# Reshaping an antibody interface against a phage structural protein

The target is a virion structural protein from an unclassified member of the Caudoviricetes, the tailed phages, and its sequence may represent just one domain.

Target: MAITIPYTRLASFKNLDKNLRWGQAFHSHMELHKITNPEDKEWCDKLWNADDRTAADLLASVVDYNN

Starting antibody Fv: VH: QVQLQESGPGLVKPSETLSLTCTVSGGSINIKYEAWGWIRQPPGKGLEWIGSIYYNRQTLYNPSLKSRVTISVDTSKNQFSLKMNSMTAADTAVYYCARIKLEYEIGGNLRILMYLDYWGQGTLVTVSS VL: QSALTQPPSVSGAPGQRVAISCTGSSALIGDYAAAHWYQQLPRTAPKLLIYGNSKRPSGVPDRFSGSQSGTSASLVITGLQPEDEADYFCQSNDINTNLTVFGTGTKVTVL

Modelled complex:
């Protein structure tokens, strides 16, 4: 798995679309639909389908805290 | 239950390297959502964060110190360490190690809380010729 | 670069209420970030007092409370007691850099 999410992109993100779960809104914001690598795409699909608790767990596995 | 203890020399000569170790007991340093930090406090002054090492082994350092600082982990000993080069009298301080707890709060919007829930007792390091 | 500013000192008589402010940029205090508070008794290590603006760890008396409004966080001590005489620090992480920033510190004196 090579997907990495910069801390600053994550920490400053504001979900303005009340029709989407947080994971879906962030997925759209980062344009994760453009990721085609099978292993990374699996992570992206999990984020799209996640509730808030699962989304937090998925994020914590890929956040780059140095950014 | 978690306890942290600093160990290392109390006296360092100018230009020498400080090396401190923090021993963690009552818990593992290999826990997701945790990080481990070094903080210092000059006598009679405030708290200054030196740097942190995260559960994924990424490090982040105070920009004013980053050229001289290295933080590392020894998982076999359940320890993490601070190395700070080129010590001067301005570096005289009490040095603390701490556990940093990470909480991802999503309730409409995300907040990533990072707070220091366990601290070591602190060790005074004096830099003197 | 980032700073969390606190008053240098506040004082109160036993039983009174004191408040300590902690003010910073929106990257440190606001909708995206939270303040945490530490009590440092004389010649001891800091101890976590409040986290996430307002949450108390187990063992912290309910006379300690925290809140946030705009770019300011506040620690309030009600029913002030002699053992509350200590230094108090706020802390947050800057959302743009992830740097950990401590406040300038406030000495609470019990008269």
């Amino acid at each position: 798995m090579a997907i990495t999410i910069p801390y600053t992109r994550l920490a400053s993100f504001k979900n303005l679309d009340k029709n989407l779960r947080w994971g879906q809104a962030f997925h759209s914001h980062m344009e994760l639909h453009k990721i085609t690598n099978p292993e990374d795409k699996e992570w992206c699909d999990k984020l799209w389908n996640a509730d808030d608790r699962t989304a937090a767990d998925l994020l914590a596995s890929v956040v780059d805290y140095n950014n | 239950q978690v306890q942290l203890q600093e160990s290392g020399p109390g006296l360092v000569k100018p230009s020498e390297t400080l090396s401190l170790t923090c021993t963690v007991s009552g818990g593992s340093i290999n826990i997701k959502y945790e990080a481990w930090g070094w903080i210092r406090q000059p006598p009679g002054k405030g708290l200054e964060w030196i740097g942190s090492i995260y559960y994924n082994r990424q490090t982040l350092y105070n920009p004013s110190l980053k050229s001289r600082v290295t933080i590392s982990v020894d998982t076999s000993k359940n320890q993490f360490s601070l190395k700070m080069n080129s010590m001067t009298a301005a570096d005289t301080a009490v040095y603390y190690c701490a556990r940093i707890k990470l909480e991802y709060e999503i309730g409409g919007n995300l907040r990533i809380l990072m707070y220091l829930d366990y601290w070591g007792q602190g060790t005074l390091v004096t830099v003197s010729s | 670069q980032s700073a969390l500013t606190q008053p240098p000192s506040v004082s109160g008589a036993p039983g009174q209420r004191v408040a300590i402010s902690c003010t910073g940029s929106s990257a440190l205090i606001g909708d995206y970030a939270a303040a945490h508070w530490y009590q440092q008794l004389p010649r001891t290590a800091p101890k976590l007092l409040i986290y996430g603006n307002s949450k108390r760890p187990s063992g912290v008396p309910d006379r300690f409370s925290g809140s946030q409004s705009g770019t300011s966080a506040s620690l309030v001590i009600t029913g002030l007691q002699p053992e509350d005489e200590a230094d108090y620090f706020c802390q947050s992480n800057d959302i743009n850099t992830n740097l950990t920033v401590f406040g300038t510190g406030t000495k609470v004196t019990v008269l």

H: marks the binder's heavy chain and L: its light chain, while target residues have no prefix. Numbering is sequential along each chain and follows no antibody scheme. All structures and binding effects here are model predictions, and experiments might show something different.

The site combines helices and loops. CDR-H3 lies across a largely hydrophobic surface that includes Tyr7, Leu10, Trp22, Ala56 and Ala60. CDR-H1 meets Asp57 and Ala60, CDR-H2 follows the loop from Val63 to Asn66, and the light chain reaches Tyr7, Ala11, Ser12 and Lys14. Each variant is built on, and compared with, the running best.

## H:Y104V

This CDR-H3 replacement is predicted to weaken binding sharply. H:Tyr104 rests on Ala56 and Ala60 and hydrogen-bonds to Tyr65. Valine keeps the alanine contacts but cannot make that bond, and nearby H:Tyr33, H:Tyr55 and H:Asn56 each lose a hydrogen bond too. A large ring probably fills this space and supports its neighbors in a way that valine cannot. The starting design remains the running best.

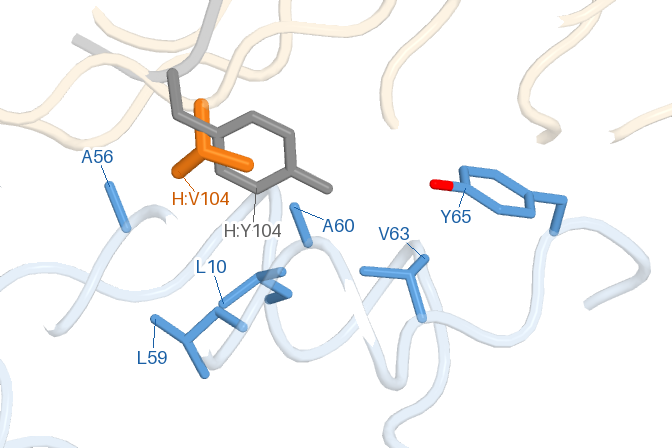
H:Y104V near Ala56, Ala60 and Tyr65, with the old side chain in gray, the new one in orange and target residues in blue. Each close-up shows one of several predicted models, with close polar atoms joined by dashes; a bond that most other predictions lack is treated as absent in the text.

## H:L60V

With valine at this CDR-H2 position, the modelled interaction gets stronger. Leucine packs against Asn66, whereas valine touches Tyr65 and Asn67. The backbone of H:Tyr61 and the framework residue H:Lys66 both gain hydrogen bonds to Asn67, although L:Asn98 loses its bond to the Tyr65 backbone. The shorter side chain seems to let the target's tail settle along the heavy chain. H:L60V is carried forward.

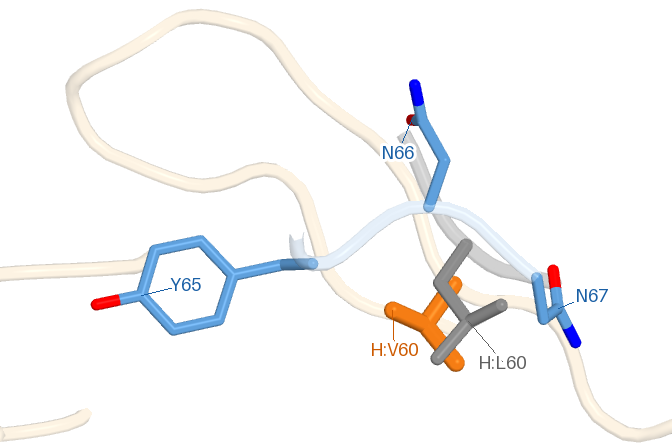
H:L60V beside Tyr65, Asn66 and Asn67.

## H:I112Y

Tyrosine here is expected to reduce affinity substantially. Like the isoleucine it replaces in CDR-H3, it packs against Tyr7 and Leu10, but H:Leu110 loses Leu10 and H:Lys32 loses Ala60. The ring reaches no new partner, and its shape may disturb a snug hydrophobic fit. Isoleucine stays.

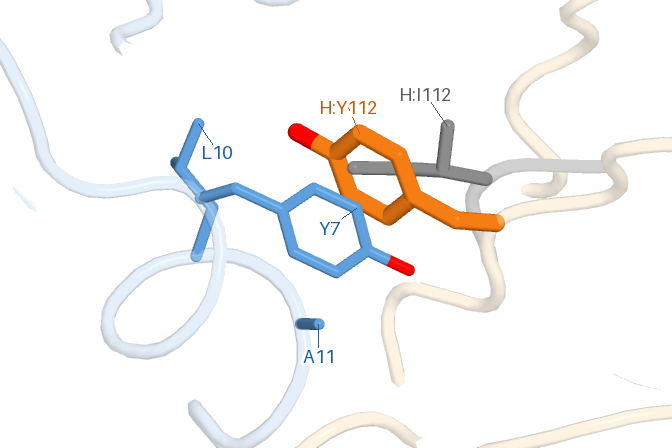
H:I112Y with Tyr7, Leu10 and Ala11.

## H:Y33L + H:V60N + H:Y104E + L:Y32F

Together, these replacements are predicted to weaken binding. H:Glu104 keeps Ala56 but gives up Leu59, Ala60 and the bond to Tyr65, and it brings a negative charge close to Asp57. H:Leu33 retains Ala60 without tyrosine's bond to Asp57. H:Asn60 hydrogen-bonds to Asn67 but leaves Tyr65, while L:Phe32 adds Phe13 to its Lys14 contact.

An acid on a hydrophobic patch beside another acid is a plausible culprit, though the variant does not isolate it. None of the replacements is kept.

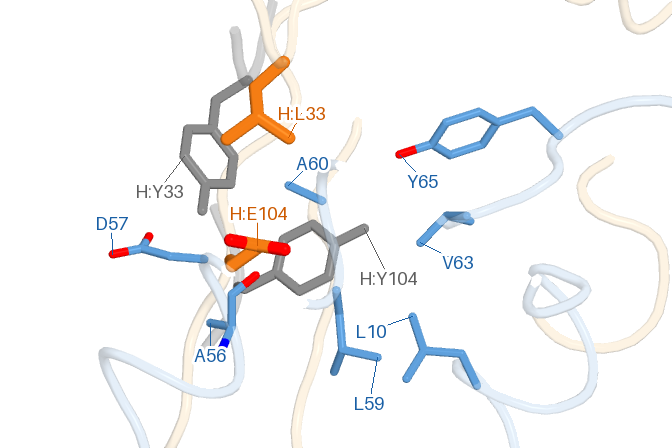
H:Y104E and H:Y33L near Ala56, Asp57, Leu59, Ala60 and Tyr65.

## L:N98K

The modelled interaction gets much weaker with lysine in this CDR-L3 position. It keeps asparagine's contact with Tyr7 and also reaches Asn67. Elsewhere CDR-H3 gains some packing, but H:Tyr33 loses its bond to Asp57 and H:Tyr55 its bonds to Ala60 and Tyr65. The long, charged side chain forms no salt bridge and may nudge the target out of position. Asparagine is retained.

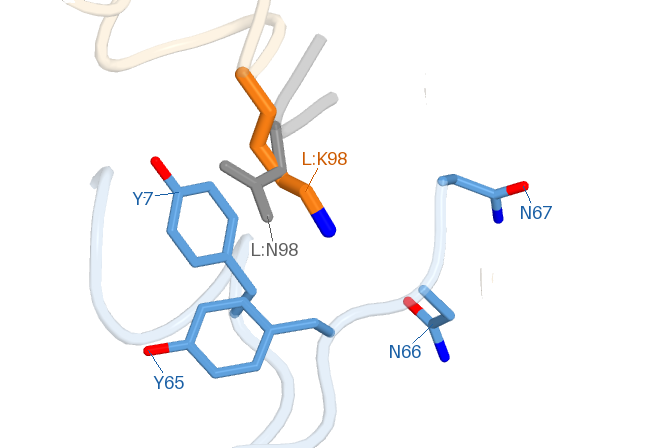
L:N98K among Tyr7, Tyr65, Asn66 and Asn67.

## H:I112M

A large drop in predicted affinity follows this replacement. Methionine keeps isoleucine's contacts with Tyr7 and Leu10 and adds Ala11 and Val63. In CDR-H2, however, H:Tyr55 loses its bond to Tyr65, and H:Asn56 lets go of Val63 and Tyr65.

Touching more residues need not mean fitting better. Since tyrosine also fares badly here, the site probably prefers isoleucine's compact, branched shape. The running best is unchanged.

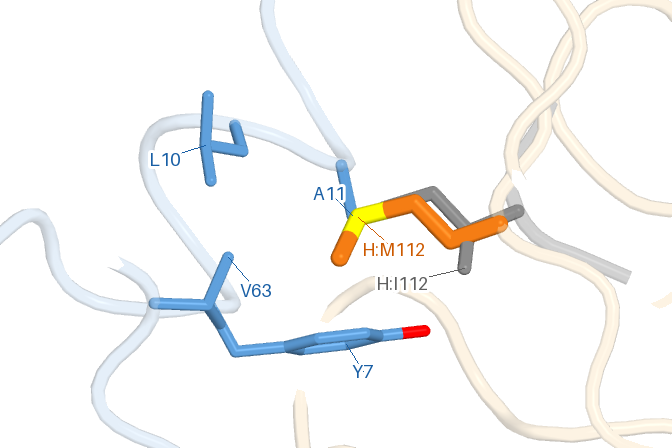
H:I112M with Tyr7, Leu10, Ala11 and Val63.

## H:Y33F

Removing this CDR-H1 hydroxyl leaves predicted binding about the same. The hydrogen bond to Asp57 disappears while the ring stays on Ala60. CDR-H2 sheds some packing against Tyr65 and Asn66, and L:Asn98 regains its bond to the Tyr65 backbone. The Asp57 bond appears to be worth little overall, perhaps because water can take its place. The running best keeps tyrosine.

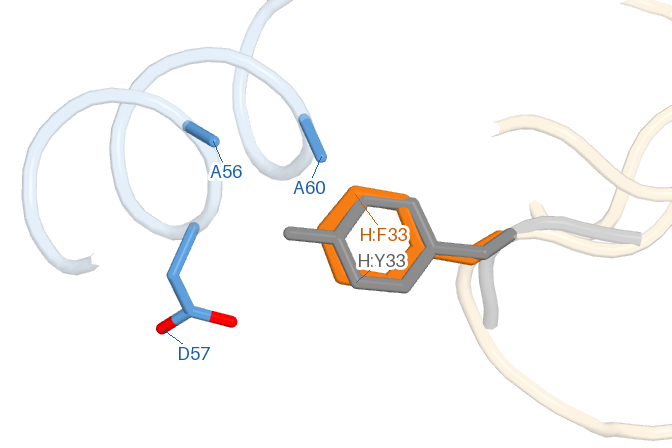
H:Y33F next to Ala56, Asp57 and Ala60.

## H:K32Q + H:I106L + H:I112M + L:Y32D

This combination is expected to reduce affinity. H:Gln32 only grazes the helix where lysine bonded to the Asp57 backbone and packed against Ala60. H:Leu106 keeps Asp52 but trades Trp22 for Arg53, and H:Met112 adds Ala11. L:Asp32 forms a salt bridge with Lys14, where tyrosine only packed.

The new charge pair is not enough to rescue the set. H:I112M is a suspect because it fares badly alone, but the other effects cannot be separated. The variant is dropped.

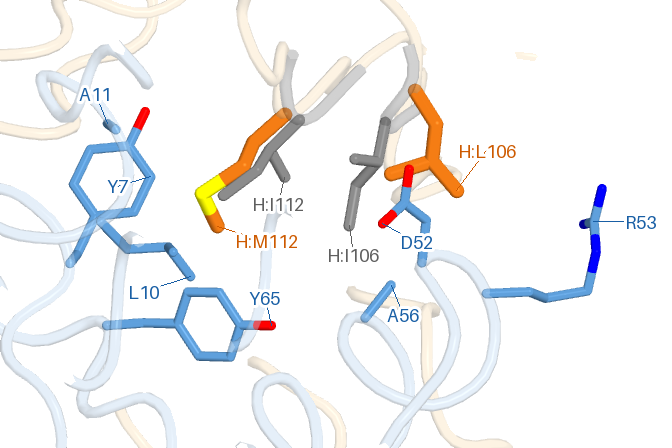
H:I112M and H:I106L with Tyr7, Leu10, Ala11, Asp52 and Arg53.

## H:Y55V + H:Y104F + L:T97H

Here the modelled interaction gets weaker. H:Tyr55 hydrogen-bonds to Tyr65 and the Ala60 backbone, whereas valine has no lasting contact. Its CDR-H2 neighbors H:Asn56 and H:Thr59 also lose backbone bonds with the target. H:Phe104 gives up the bond to Tyr65 but adds Val63 to its packing, and L:His97, like threonine, only brushes Thr8 and Asn67. A loosened CDR-H2 could explain the result, though no replacement can be blamed individually. The running best stands.

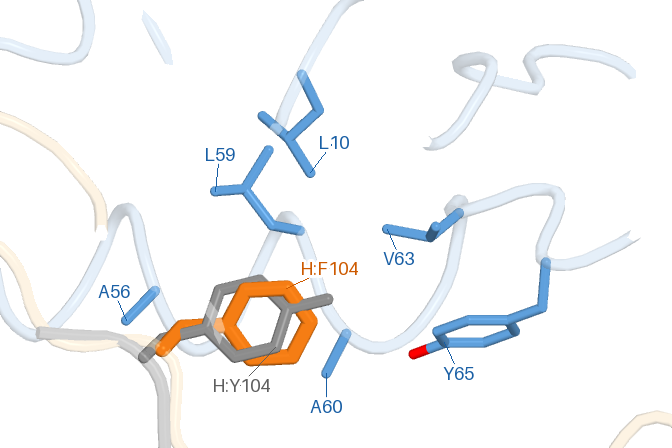
H:Y104F with Ala56, Leu59, Ala60, Val63 and Tyr65.

## H:L102G

Glycine at this CDR-H3 position is predicted to weaken binding greatly. Leucine packs against Tyr65, and removing its side chain ends that contact. H:Tyr55 loses its hold on Tyr65 as well, and H:Lys32 comes off Ala60. Leucine likely forms part of the seat for the Tyr65 ring, and glycine may also make the loop floppier. H:Leu102 stays.

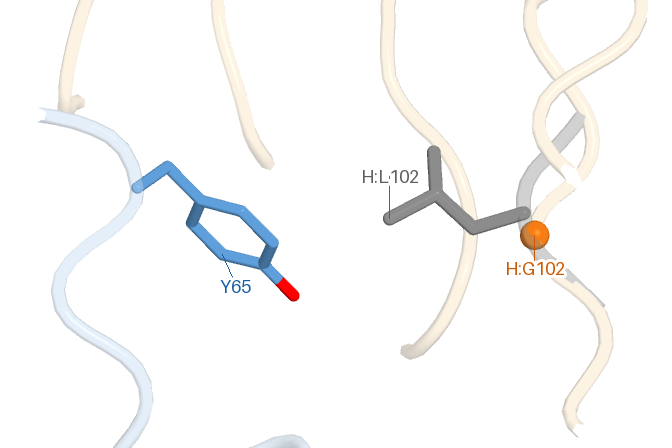
H:L102G beside Tyr65.

## H:I31S + H:Y104F + H:E105I

These replacements are expected to enhance affinity. H:Phe104 again loses the Tyr65 bond and covers Ala56, Leu59, Ala60 and Val63. Further along CDR-H3, H:Ile106 gains Ala55 and Ala56, and H:Leu110 gains Leu59, while over in CDR-H2, H:Tyr55 loses its contacts with Ala60 and Tyr65.

Broader hydrophobic packing may outweigh the lost hydrogen bonds. Neither position 31 nor 105 contacts the target steadily, before or after, but either could influence loop shape, so the credit belongs to the set. All three enter the running best.

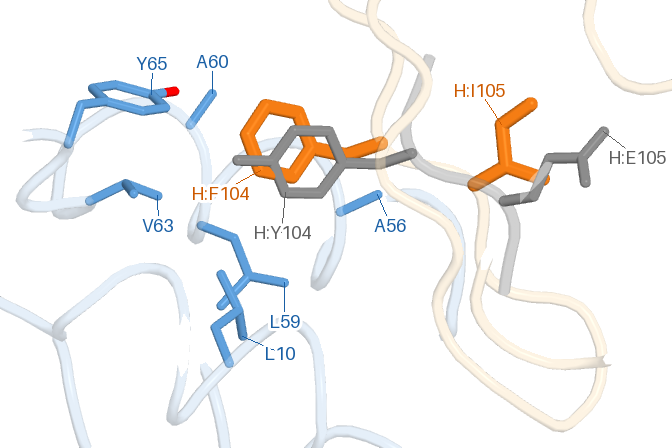
H:Y104F and H:E105I, shown with Ala56, Leu59, Ala60, Val63 and Tyr65.

## H:Y33F + H:N56T + L:D94Y

Predicted affinity falls with this set. H:Phe33 again keeps Ala60 and loses the Asp57 bond. H:Thr56 only skims Tyr65, and L:Tyr94 only skims Tyr7, much like their predecessors. H:Lys32 loses a bond to Ser61, while H:Tyr55 recovers some contacts. Since H:Y33F alone was neutral in an earlier background, these changes offer no clear explanation. Nothing is carried forward.

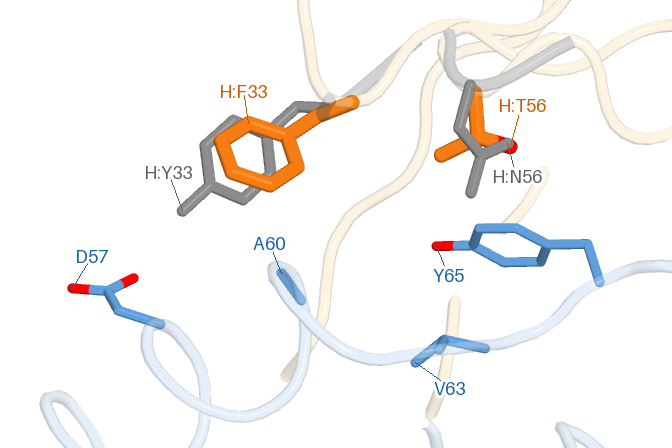
H:Y33F and H:N56T near Asp57, Ala60, Val63 and Tyr65.

## H:N109Q + L:D31E + L:Y32M + L:A34G

This group is predicted to strengthen binding. In CDR-H3, H:Asn109 has only a faint hold on the target, whereas the longer glutamine packs against Lys14 and Asn15 and hydrogen-bonds to the Asn15 backbone. In CDR-L1, L:Met32 spreads across Ser12, Phe13 and Lys14, where tyrosine met only Lys14. L:Glu31 comes just within reach of Lys14, and position 34 remains out of contact.

Long, flexible side chains appear to suit this stretch of the target, although their separate contributions are unknown. The whole group joins the running best.

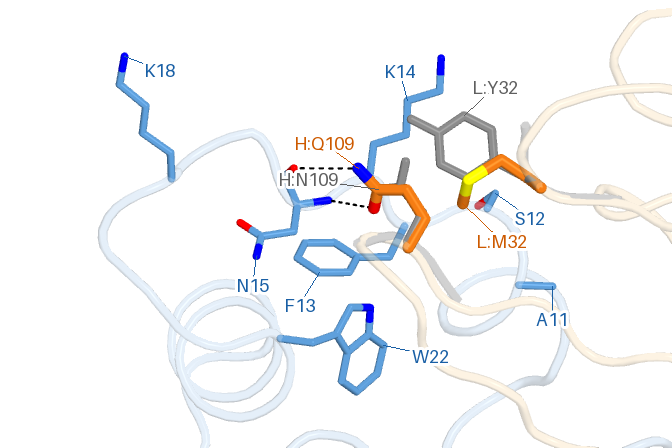
H:N109Q and L:Y32M around Ser12, Phe13, Lys14 and Asn15.

## H:Y54L + H:N56L + H:F104Y + L:L99F

The modelled interaction gets far weaker in this variant. H:Tyr104 restores the bond to Tyr65 but keeps only Ala60 of phenylalanine's packing partners. H:Leu54 still touches Tyr65, H:Leu56 grazes Ser61 instead of Val63, and L:Phe99 lacks leucine's faint contact with Asn67.

CDR-H1 regains polar contacts with Asp57, but H:Gln58 loses Asp64 and Asn66. Thinner packing in CDR-H3 and CDR-H2 may both contribute. The running best is retained.

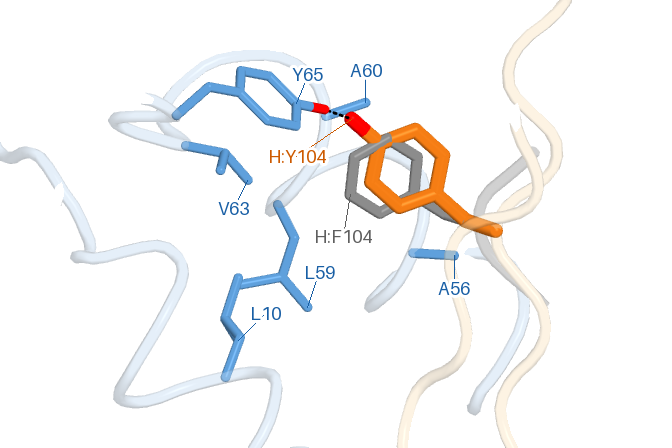
H:F104Y with Ala56, Leu59, Ala60, Val63 and Tyr65.

## H:Y55S + H:F104N + H:Q109Y

Binding is predicted to weaken with these replacements. H:Asn104 packs against Ala56 and bonds to its backbone, but abandons Leu59, Ala60 and Val63. H:Tyr109 keeps Lys14 and loses Asn15, and H:Ser55 lacks even tyrosine's light touch on the helix. H:Tyr61 also loses its bond to Asn67. A small polar residue is probably a poor cover for the hydrophobic patch, though it is not tested alone. The set is discarded.

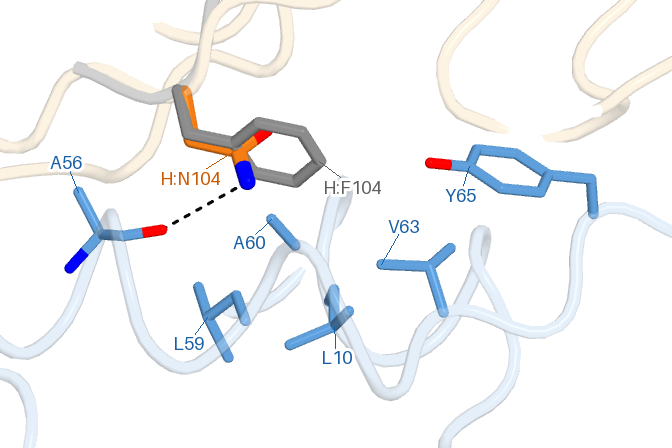
H:F104N near Ala56, Leu59, Ala60 and Val63.

## H:Q58S

Serine in this CDR-H2 position leaves expected affinity essentially unchanged. It loses glutamine's packing and hydrogen bond with Asp64, but keeps Asn66 and the bond to the Tyr65 backbone, and adds packing against Tyr65. New hydrogen bonds from H:Tyr33, H:Tyr55 and H:Asn56 may make up the difference. The running best keeps glutamine.

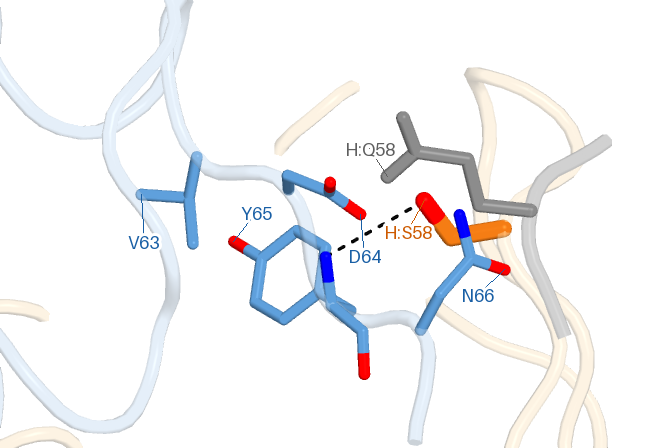
H:Q58S alongside Val63, Asp64, Tyr65 and Asn66.

## The best design

The overall best carries H:I31S + H:L60V + H:Y104F + H:E105I + H:N109Q + L:D31E + L:Y32M + L:A34G. It is predicted to bind far more strongly than the starting design, and its interface is modelled with confidence.

Final Fv: VH: QVQLQESGPGLVKPSETLSLTCTVSGGSINSKYEAWGWIRQPPGKGLEWIGSIYYNRQTVYNPSLKSRVTISVDTSKNQFSLKMNSMTAADTAVYYCARIKLEFIIGGQLRILMYLDYWGQGTLVTVSS VL: QSALTQPPSVSGAPGQRVAISCTGSSALIGEMAGAHWYQQLPRTAPKLLIYGNSKRPSGVPDRFSGSQSGTSASLVITGLQPEDEADYFCQSNDINTNLTVFGTGTKVTVL

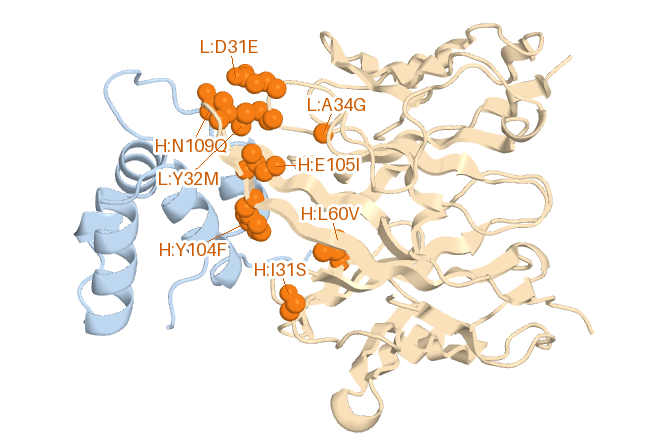
The whole final complex, with the target in pale blue, the binder in pale orange and side chains that differ from the start as orange spheres.

## What this target wants

The predictions favor a closely fitted hydrophobic CDR-H3. That means an aromatic ring at H:104 over Ala56, Leu59, Ala60 and Val63, isoleucine at H:112 against Tyr7 and Leu10, and leucine at H:102 against Tyr65. H:Ile106, H:Leu110 and H:Met114 complete this surface, although none is tested alone.

Along the target's tail, they favor a compact valine at H:60, with backbone hydrogen bonds running from Tyr65 to Asn67. Around Ser12 to Asn15, they favor glutamine at H:109 and methionine at L:32 as part of a group. The bonds from H:Tyr33 to Asp57 and from H:Gln58 to Asp64 look dispensable.

The predictions argue against small, polar or acidic residues at H:104, tyrosine or methionine at H:112, glycine at H:102 and lysine at L:98. On this target, an added hydrogen bond or salt bridge is not expected to help if it comes at the cost of the central packing.